# Side-chain replacements in a minibinder against a PucR family regulator

The target was a PucR family transcriptional regulator from Solirubrobacter.

Target sequence: MTASLTPALALEFITALSADIRAGIVLGAGGEHLAGPAALAEAARALPDAPHLEGGTARGAVFAARDERHTIVVVTGPFALPRVTRLDLETALSALGGQTSPTGPPQRLDDPLVSAVLRAV

Starting binder: SLSEEEKKERLREIWSQLLNQASKSGNKNKFRAKGALLKVFVKEGGTKEVRKLLEELVEEAKKVSEEALKRAEKIKKEIEELIKEKEQ

A model of the two together, with the target as the first chain:
């Protein structure tokens, strides 16, 4: 593998790239906590196994993207643009060394899953 | 934790990788991704390489459009401010 960002640097990267990132976490292929607040890890692991996840409430939104090696989950404000945020997450996965972009339509998160992530922040 | 040479190599390689992904989404996303990468590497040190790539970004943007140039100059201003803070 050529050079890539570390998981911690990838969180800094997505925060600089995307608007209104309030928190984020990087998990490994088996759900290993690689970077970000440990308090998010349990809620992030509970999310469905889909390439793109999104959901929101009036308090904020949750987006996730995953490829074969990593999952990135971020918390934003309620007005983050889903398509742009999804693209930014794909870019961050690429920067982590991802060789294939996650494809497929985003899966909507049920409100309880969104709330669980938001409470952990 | 990384040597200066390792930081430069990493930055250049990731810079190339992001061109692939961002180019699929258009020039606006390319400049955003490159700007974000430079901000991260300001924190890692090696500001000479960041300054060099910042000049390349501005020159690239001049060839694209006035809108691209405005975006690149805004990124340049932000990054130069971060570099000043780092160097103090």
């Amino acid at each position: 593998m050529t050079a890539s960002l570390t998981p911690a640097l990838a969180l800094e990267f997505i925060t600089a790239l995307s608007a209104d990132i309030r928190a984020g976490i990087v998990l490994g292929a088996g759900g290993e906590h690689l970077a970000g607040p440990a308090a998010l890890a349990e809620a992030a692991r509970a999310l469905p196994d889909a390439p793109h996840l999104e959901g929101g409430t009036a308090r904020g939104a949750v987006f996730a993207a995953r490829d074969e090696r990593h999952t990135i989950v971020v918390v934003t404000g309620p007005f983050a643009l889903p398509r742009v945020t999804r693209l930014d997450l794909e870019t961050a996965l690429s920067a982590l060394g991802g060789q294939t972009s996650p494809t497929g339509p985003p899966q909507r998160l049920d409100d309880p899953l969104v709330s669980a992530v938001l409470r952990a922040v | 934790s990384l040597s200066e040479e390792e930081k430069k190599e990493r930055l250049r390689e990731i810079w190339s990788q992001l061109l692939n992904q961002a180019s699929k989404s258009g020039n606006k996303n390319k400049f955003r991704a490159k700007g974000a990468l430079l901000k991260v590497f300001v924190k890692e040190g090696g500001t000479k390489e960041v300054r060099k790539l910042l000049e390349e970004l501005v020159e690239e943007a001049k060839k694209v459009s006035e809108e691209a140039l405005k975006r690149a100059e805004k990124i340049k201003k932000e990054i130069e401010e971060l570099i000043k803070e780092k160097e103090q």

All structures and outcomes described here were predicted by computation, and none was verified by measurement.

## The second helix

The first round introduced R32Y/K43M into the binder. R32 had lain against target L17, hydrogen-bonded to its backbone and formed a salt bridge with target D88, while K43 grazed target E12. Following these replacements, the complex showed severely impaired predicted binding. No reliable binding geometry emerged, plausibly because tyrosine could not reproduce the charge pairing.

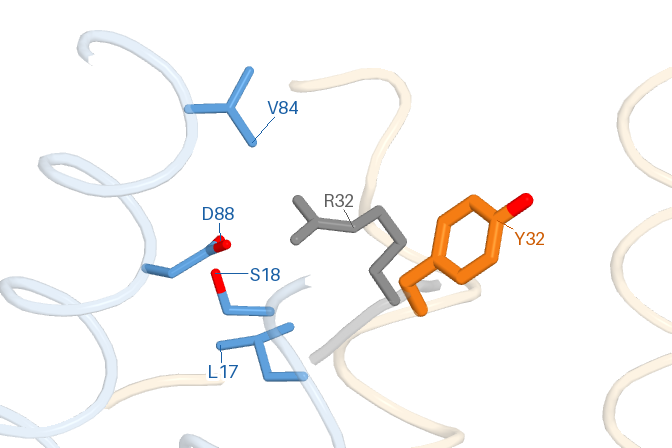
R32Y overlaid on the earlier pose near target L17 and D88, with the old side chain gray, the new one orange and target residues blue. In every panel, a dashed line is a polar contact in that particular model; the text counts only contacts that most of the models share.

A33R/V40Y/E44F enlarged three binder side chains. A33 had brushed target F13, L17 and T91, V40 had rested on target L9, E12 and F13, and E44 on L9. The predicted verdict was much weaker binding. The binder could not be placed with confidence, which suggested that this face lacked room for so much bulk.

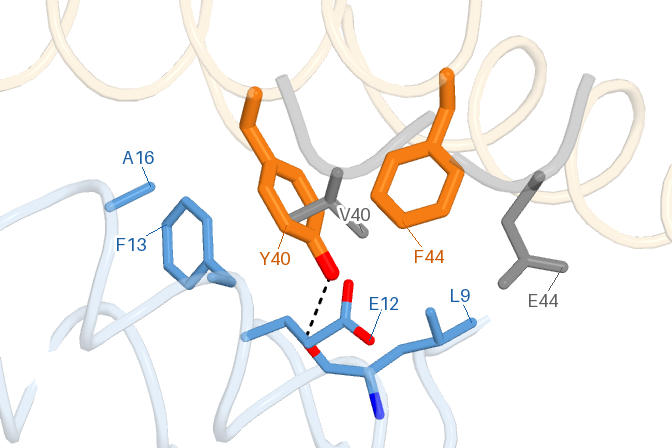
V40Y and E44F beside target L9, E12, F13 and A16.

L37F/K43Y/E44R changed the binder residues facing target F13, E12 and L9, respectively. With them, the binder was predicted to hold the target far less firmly. There was no dependable complex from which to identify a cause, and the starting sequence remained the best design so far.

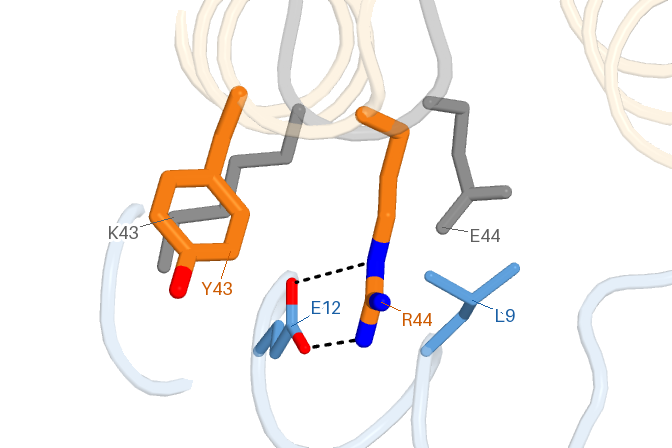
E44R and K43Y beside target L9 and E12.

## The target's N-terminal segment and the helix around T91

In R10F/Q17N/Q21I, binder R10 had hydrogen-bonded to the backbone of target S4, Q17 had skimmed target T2, A3 and S94, and Q21 had met target S94 and bonded to S101. Following these replacements, predicted binding was essentially unchanged, and they were not kept. F10 covered target A3 and S4, N17 bonded to the A3 backbone, and I21 stayed against S94, so gains may have offset the lost hydrogen bonds.

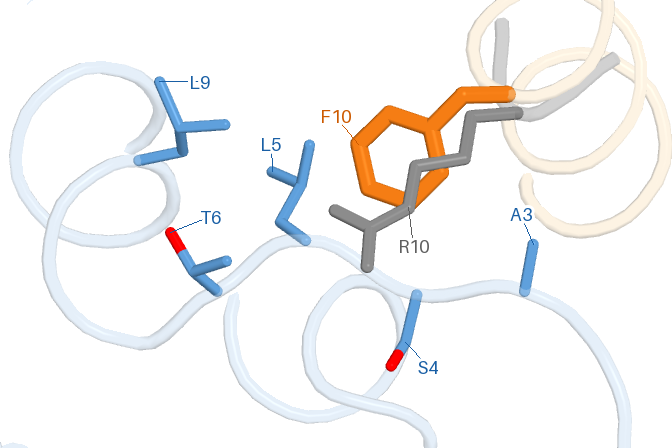
R10F beside target A3, S4 and L9.

The next round combined N29Q/E80L. Binder N29 had rested on target L87, whereas E80, in the fourth helix, made no lasting contact. The computed verdict was improved binding, and this became the best design so far. Q29 retained L87 and added hydrogen bonds to target D88 and T91. Its longer reach was the likely cause, although L80, still outside the interface, was not tested separately.

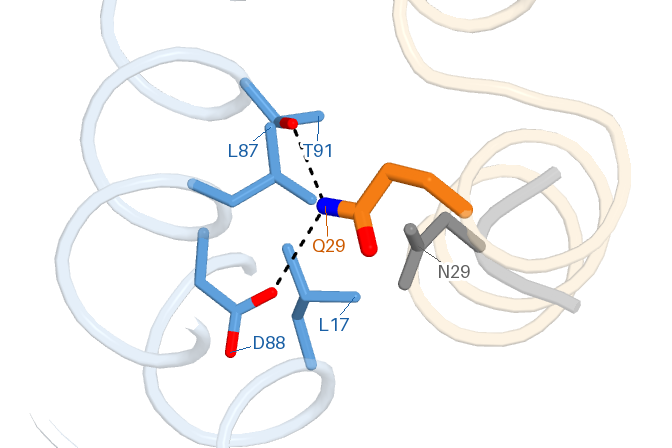
N29Q beside target L87, D88 and T91.

A33S/A36E/E44A altered the lightly engaged binder A33, together with A36, nestled against target F13, A16 and L17, and E44, which lay on target L9 near the like-charged E12. With this set, the modelled binder held the target much less firmly. Its position became uncertain, probably because glutamate brought bulk and charge into a hydrophobic patch.

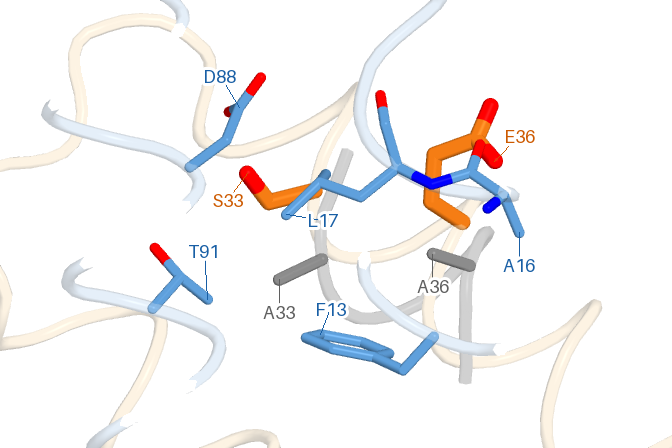
A36E and A33S overlaid on the earlier pose near target F13, A16 and L17.

Q21I/Q29Y replaced the binder glutamines that bonded to target S94 and to target D88 and T91, respectively. Following this pair, the complex showed about the same predicted binding, and both glutamines stayed. I21 met target T91, while Y29 contacted target L17, L87 and T91 and hydrogen-bonded to D88, T91 and nearby backbone. The contacts did not explain why this richer network brought no gain.

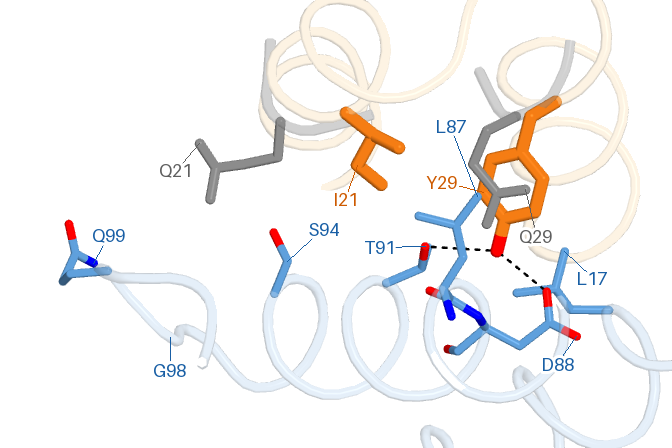
Q29Y and Q21I beside target L87, D88, T91 and S94.

## The hydrophobic centre and its borders

R10K/I14L/L37A involved binder R10, by then loosely touching the target's N-terminal segment, I14, seated on target A3, S4 and L5, and L37, on target F13. The verdict was a steep fall in predicted binding. No credible arrangement remained, perhaps because alanine left F13 uncovered and leucine fitted differently from isoleucine.

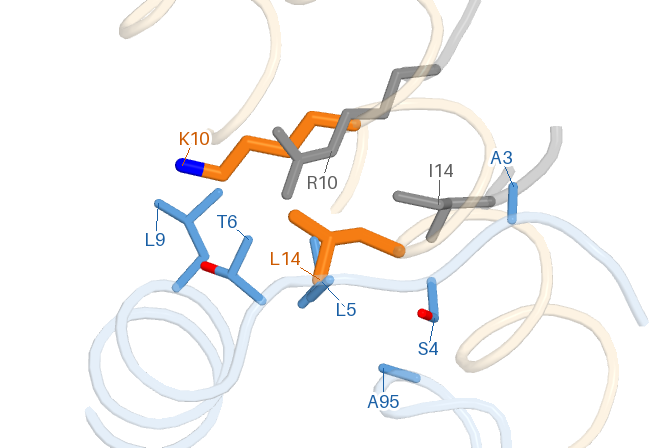
R10K and I14L overlaid on the earlier pose near target A3, S4 and L5.

In Q17L/Q29Y/A33Q, binder Q17 had bonded to the backbone of target S94 and Q29 to target D88 and T91, while A33 made only glancing contacts. With these replacements, the binder was expected to hold the target far more loosely. Q33 took over the bonds to D88 and T91, leaving Y29 just grazing target V84 and L17 grazing target S94. Since Y29 had been tolerated earlier, crowding by Q33 or loss of the Q17 bond seemed more likely causes.

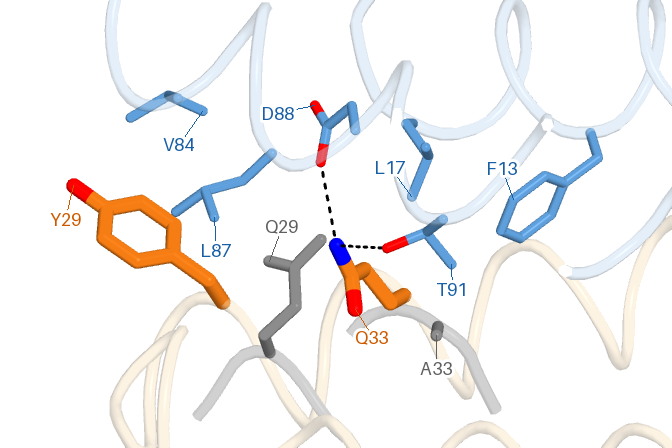
A33Q and Q29Y beside target L17, V84, D88 and T91.

E13R/A36Y changed binder E13, which lay on target A3, and A36, which faced target F13, A16 and L17. Following these replacements, modelled binding was greatly impaired. The complex was poorly defined, consistent with a tyrosine ring overfilling a space suited to a methyl group, although the charge reversal may have contributed.

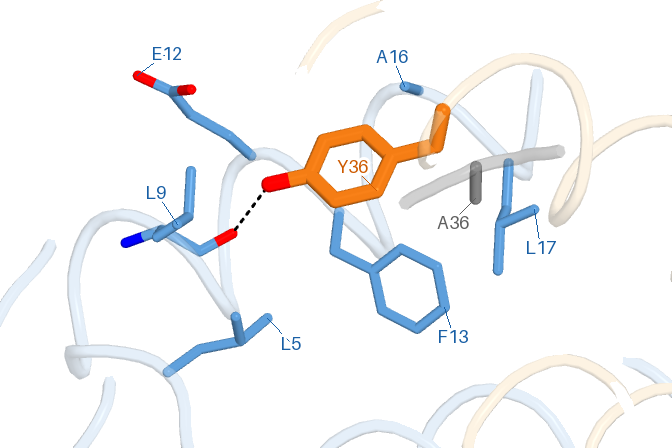
A36Y beside target F13, A16 and L17.

Of the binder residues changed in S3T/L11F/Q17N, only Q17 had a steady contact, its bond to the backbone of target S94. The predicted verdict was stronger binding, and all three entered the best design so far. N17 bonded instead to the backbone of target A3, and binder L37 gained contact with target L5. The shorter amide may have secured the N-terminal segment, but it had also appeared in a neutral round, and T3 or F11 could have acted indirectly.

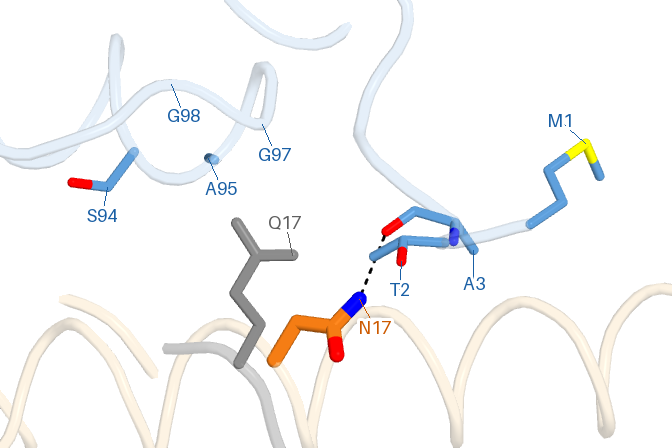
Q17N between target A3 and S94.

R32A/K39P removed the binder arginine that engaged target L17 and D88, and a lysine that brushed target A16. With this pair, the binder's predicted hold was much weaker. It found no settled position, presumably because the arginine's bonds were lost and proline disturbed the helix.

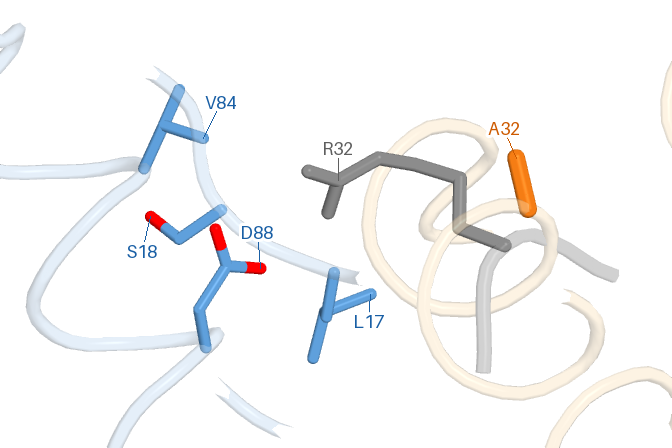
R32A overlaid on the earlier pose near target L17 and D88.

In L37E/K39R/E44D, binder L37 had covered target L5 and F13, K39 had skimmed target A16, and E44 had leaned on target L9. Following these replacements, computed binding deteriorated sharply. No trustworthy structure resulted, and the cost of burying a carboxylate at position 37 offered the simplest explanation.

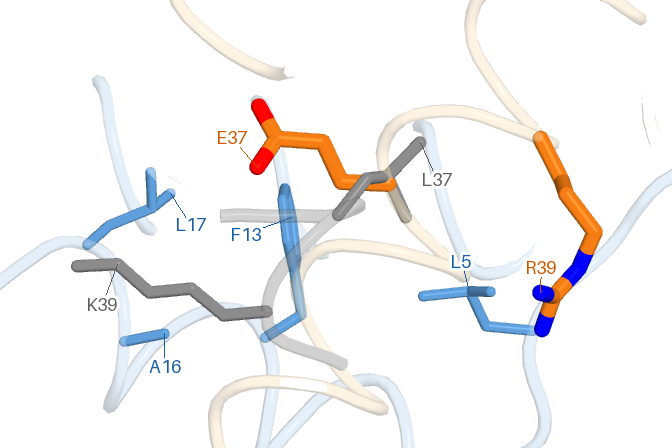
L37E and K39R beside target L5, F13 and A16.

R10E/I14L/L37Q returned to the binder residues lining the target's N-terminal segment and F13. The verdict was far poorer predicted binding. Placement was again unreliable. Glutamine, like alanine and glutamate, probably offered too little hydrophobic surface at position 37, though none was tested alone.

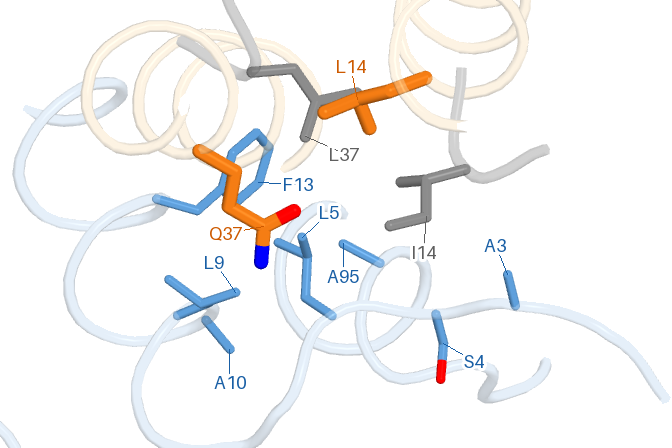
L37Q and I14L overlaid on the earlier pose near target L5 and F13.

S25V/R32L/A33L replaced binder S25, on target L87, R32, on target L17 and D88, and the neighbouring A33. With these changes, the binder was predicted to grip the target much less firmly. L33 reached target F13, but V25 lost steady contact and L32 scarcely met L17. Binder Q21 also released target S94, and Q29 released L87 and D88. Hydrophobic bulk apparently could not substitute for the polar network.

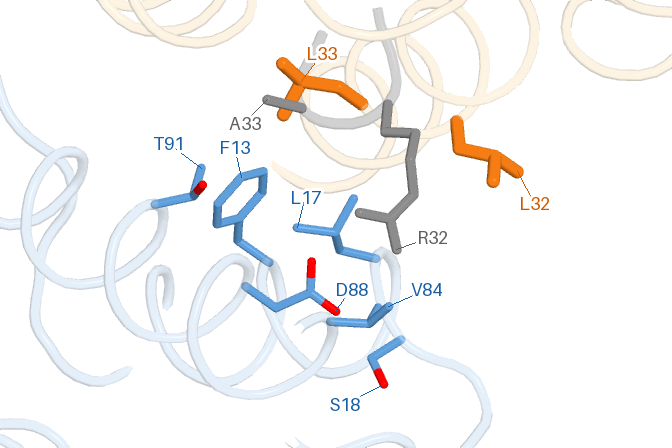
R32L and A33L beside target F13, L17 and D88.

## The edges of the interface

In R10Y/S25K/L37F, binder R10 had loosely touched the target's N-terminal segment, S25 had met target L87, and L37 target L5 and F13. Following these replacements, the complex showed improved predicted binding, and all were carried forward. Y10 lay on target A3, S4 and L9 and bonded to the S4 and T6 backbone. K25 kept L87, adding a salt bridge to target E90 and a hydrogen bond to S101, while F37 covered L5 and F13. The gain may have been shared. The tolerance of F37 also pointed to K43Y/E44R as the likelier problem in the third round.

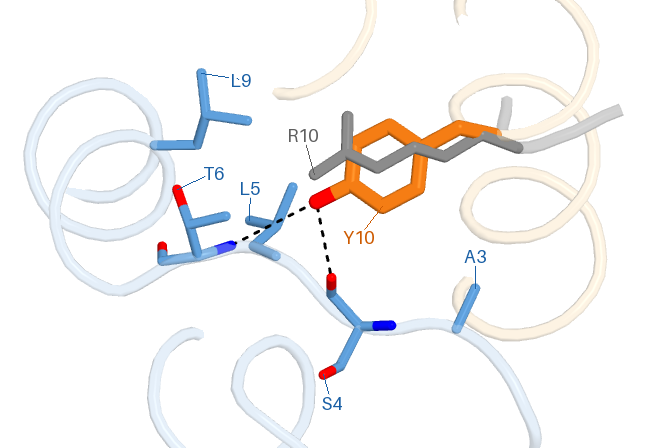
R10Y beside target A3, S4, T6 and L9.

S1H/L82I changed two binder residues without lasting target contacts. The predicted verdict was steady binding, and the pair was not retained. Neither new side chain engaged the target, which probably explained the result.

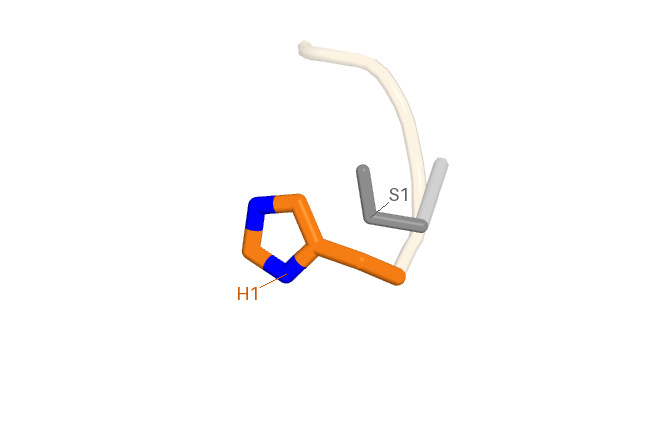
S1H, with no target residue near enough to be drawn.

In Q21I/E44R, binder Q21 had rested on target S94, and E44 on target L9 near E12. With this pair, the modelled binder held the target less firmly. I21 and R44 preserved those contacts, R44 formed a salt bridge with E12, and binder A33 gained contact with target F13, so the contacts did not explain the decline. Q21I had appeared in two neutral rounds, making E44R the more likely, but unproven, cause.

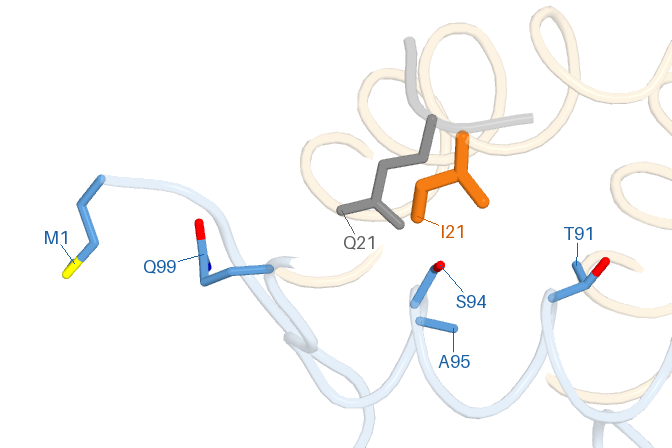
Q21I beside target T91, S94 and A95.

## The interface as a whole

The best design overall combined N29Q/E80L, S3T/L11F/Q17N and R10Y/S25K/L37F, and was predicted to bind far better than the starting sequence.

Final binder: SLTEEEKKEYFREIWSNLLNQASKKGNKQKFRAKGAFLKVFVKEGGTKEVRKLLEELVEEAKKVSEEALKRAEKIKKEILELIKEKEQ

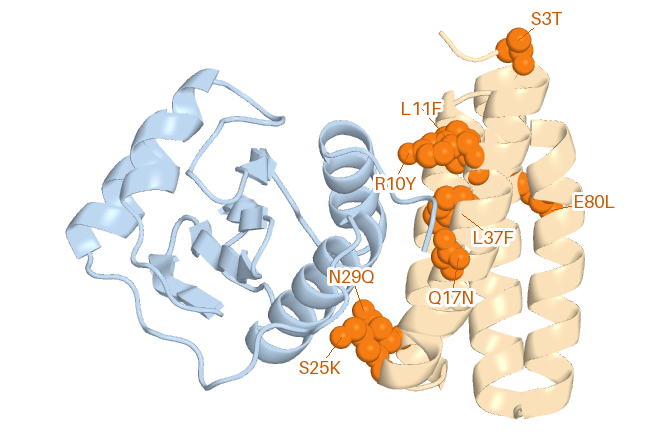
The final complex, with the target pale blue, the binder pale orange and side chains differing from the start as orange spheres.

The predictions favored a hydrophobic centre over target L5, F13, A16 and L17, supplied by binder I14, L18, A36, V40 and a leucine or phenylalanine at position 37. Beside it, they favored long polar side chains: binder R32 and Q29 at target D88, with Q29 also reaching T91, and K25 at target E90. Along the target's N-terminal segment, they favored backbone hydrogen bonds from an aromatic Y10 and a short N17.

Because replacements came in groups, the liabilities remained inferences. The predictions argued against enlarging binder A33, A36 or V40, placing small or polar residues at position 37, removing R32, or putting proline in the second helix. Every variant that replaced E44 also fared worse, even when it gained a salt bridge to target E12.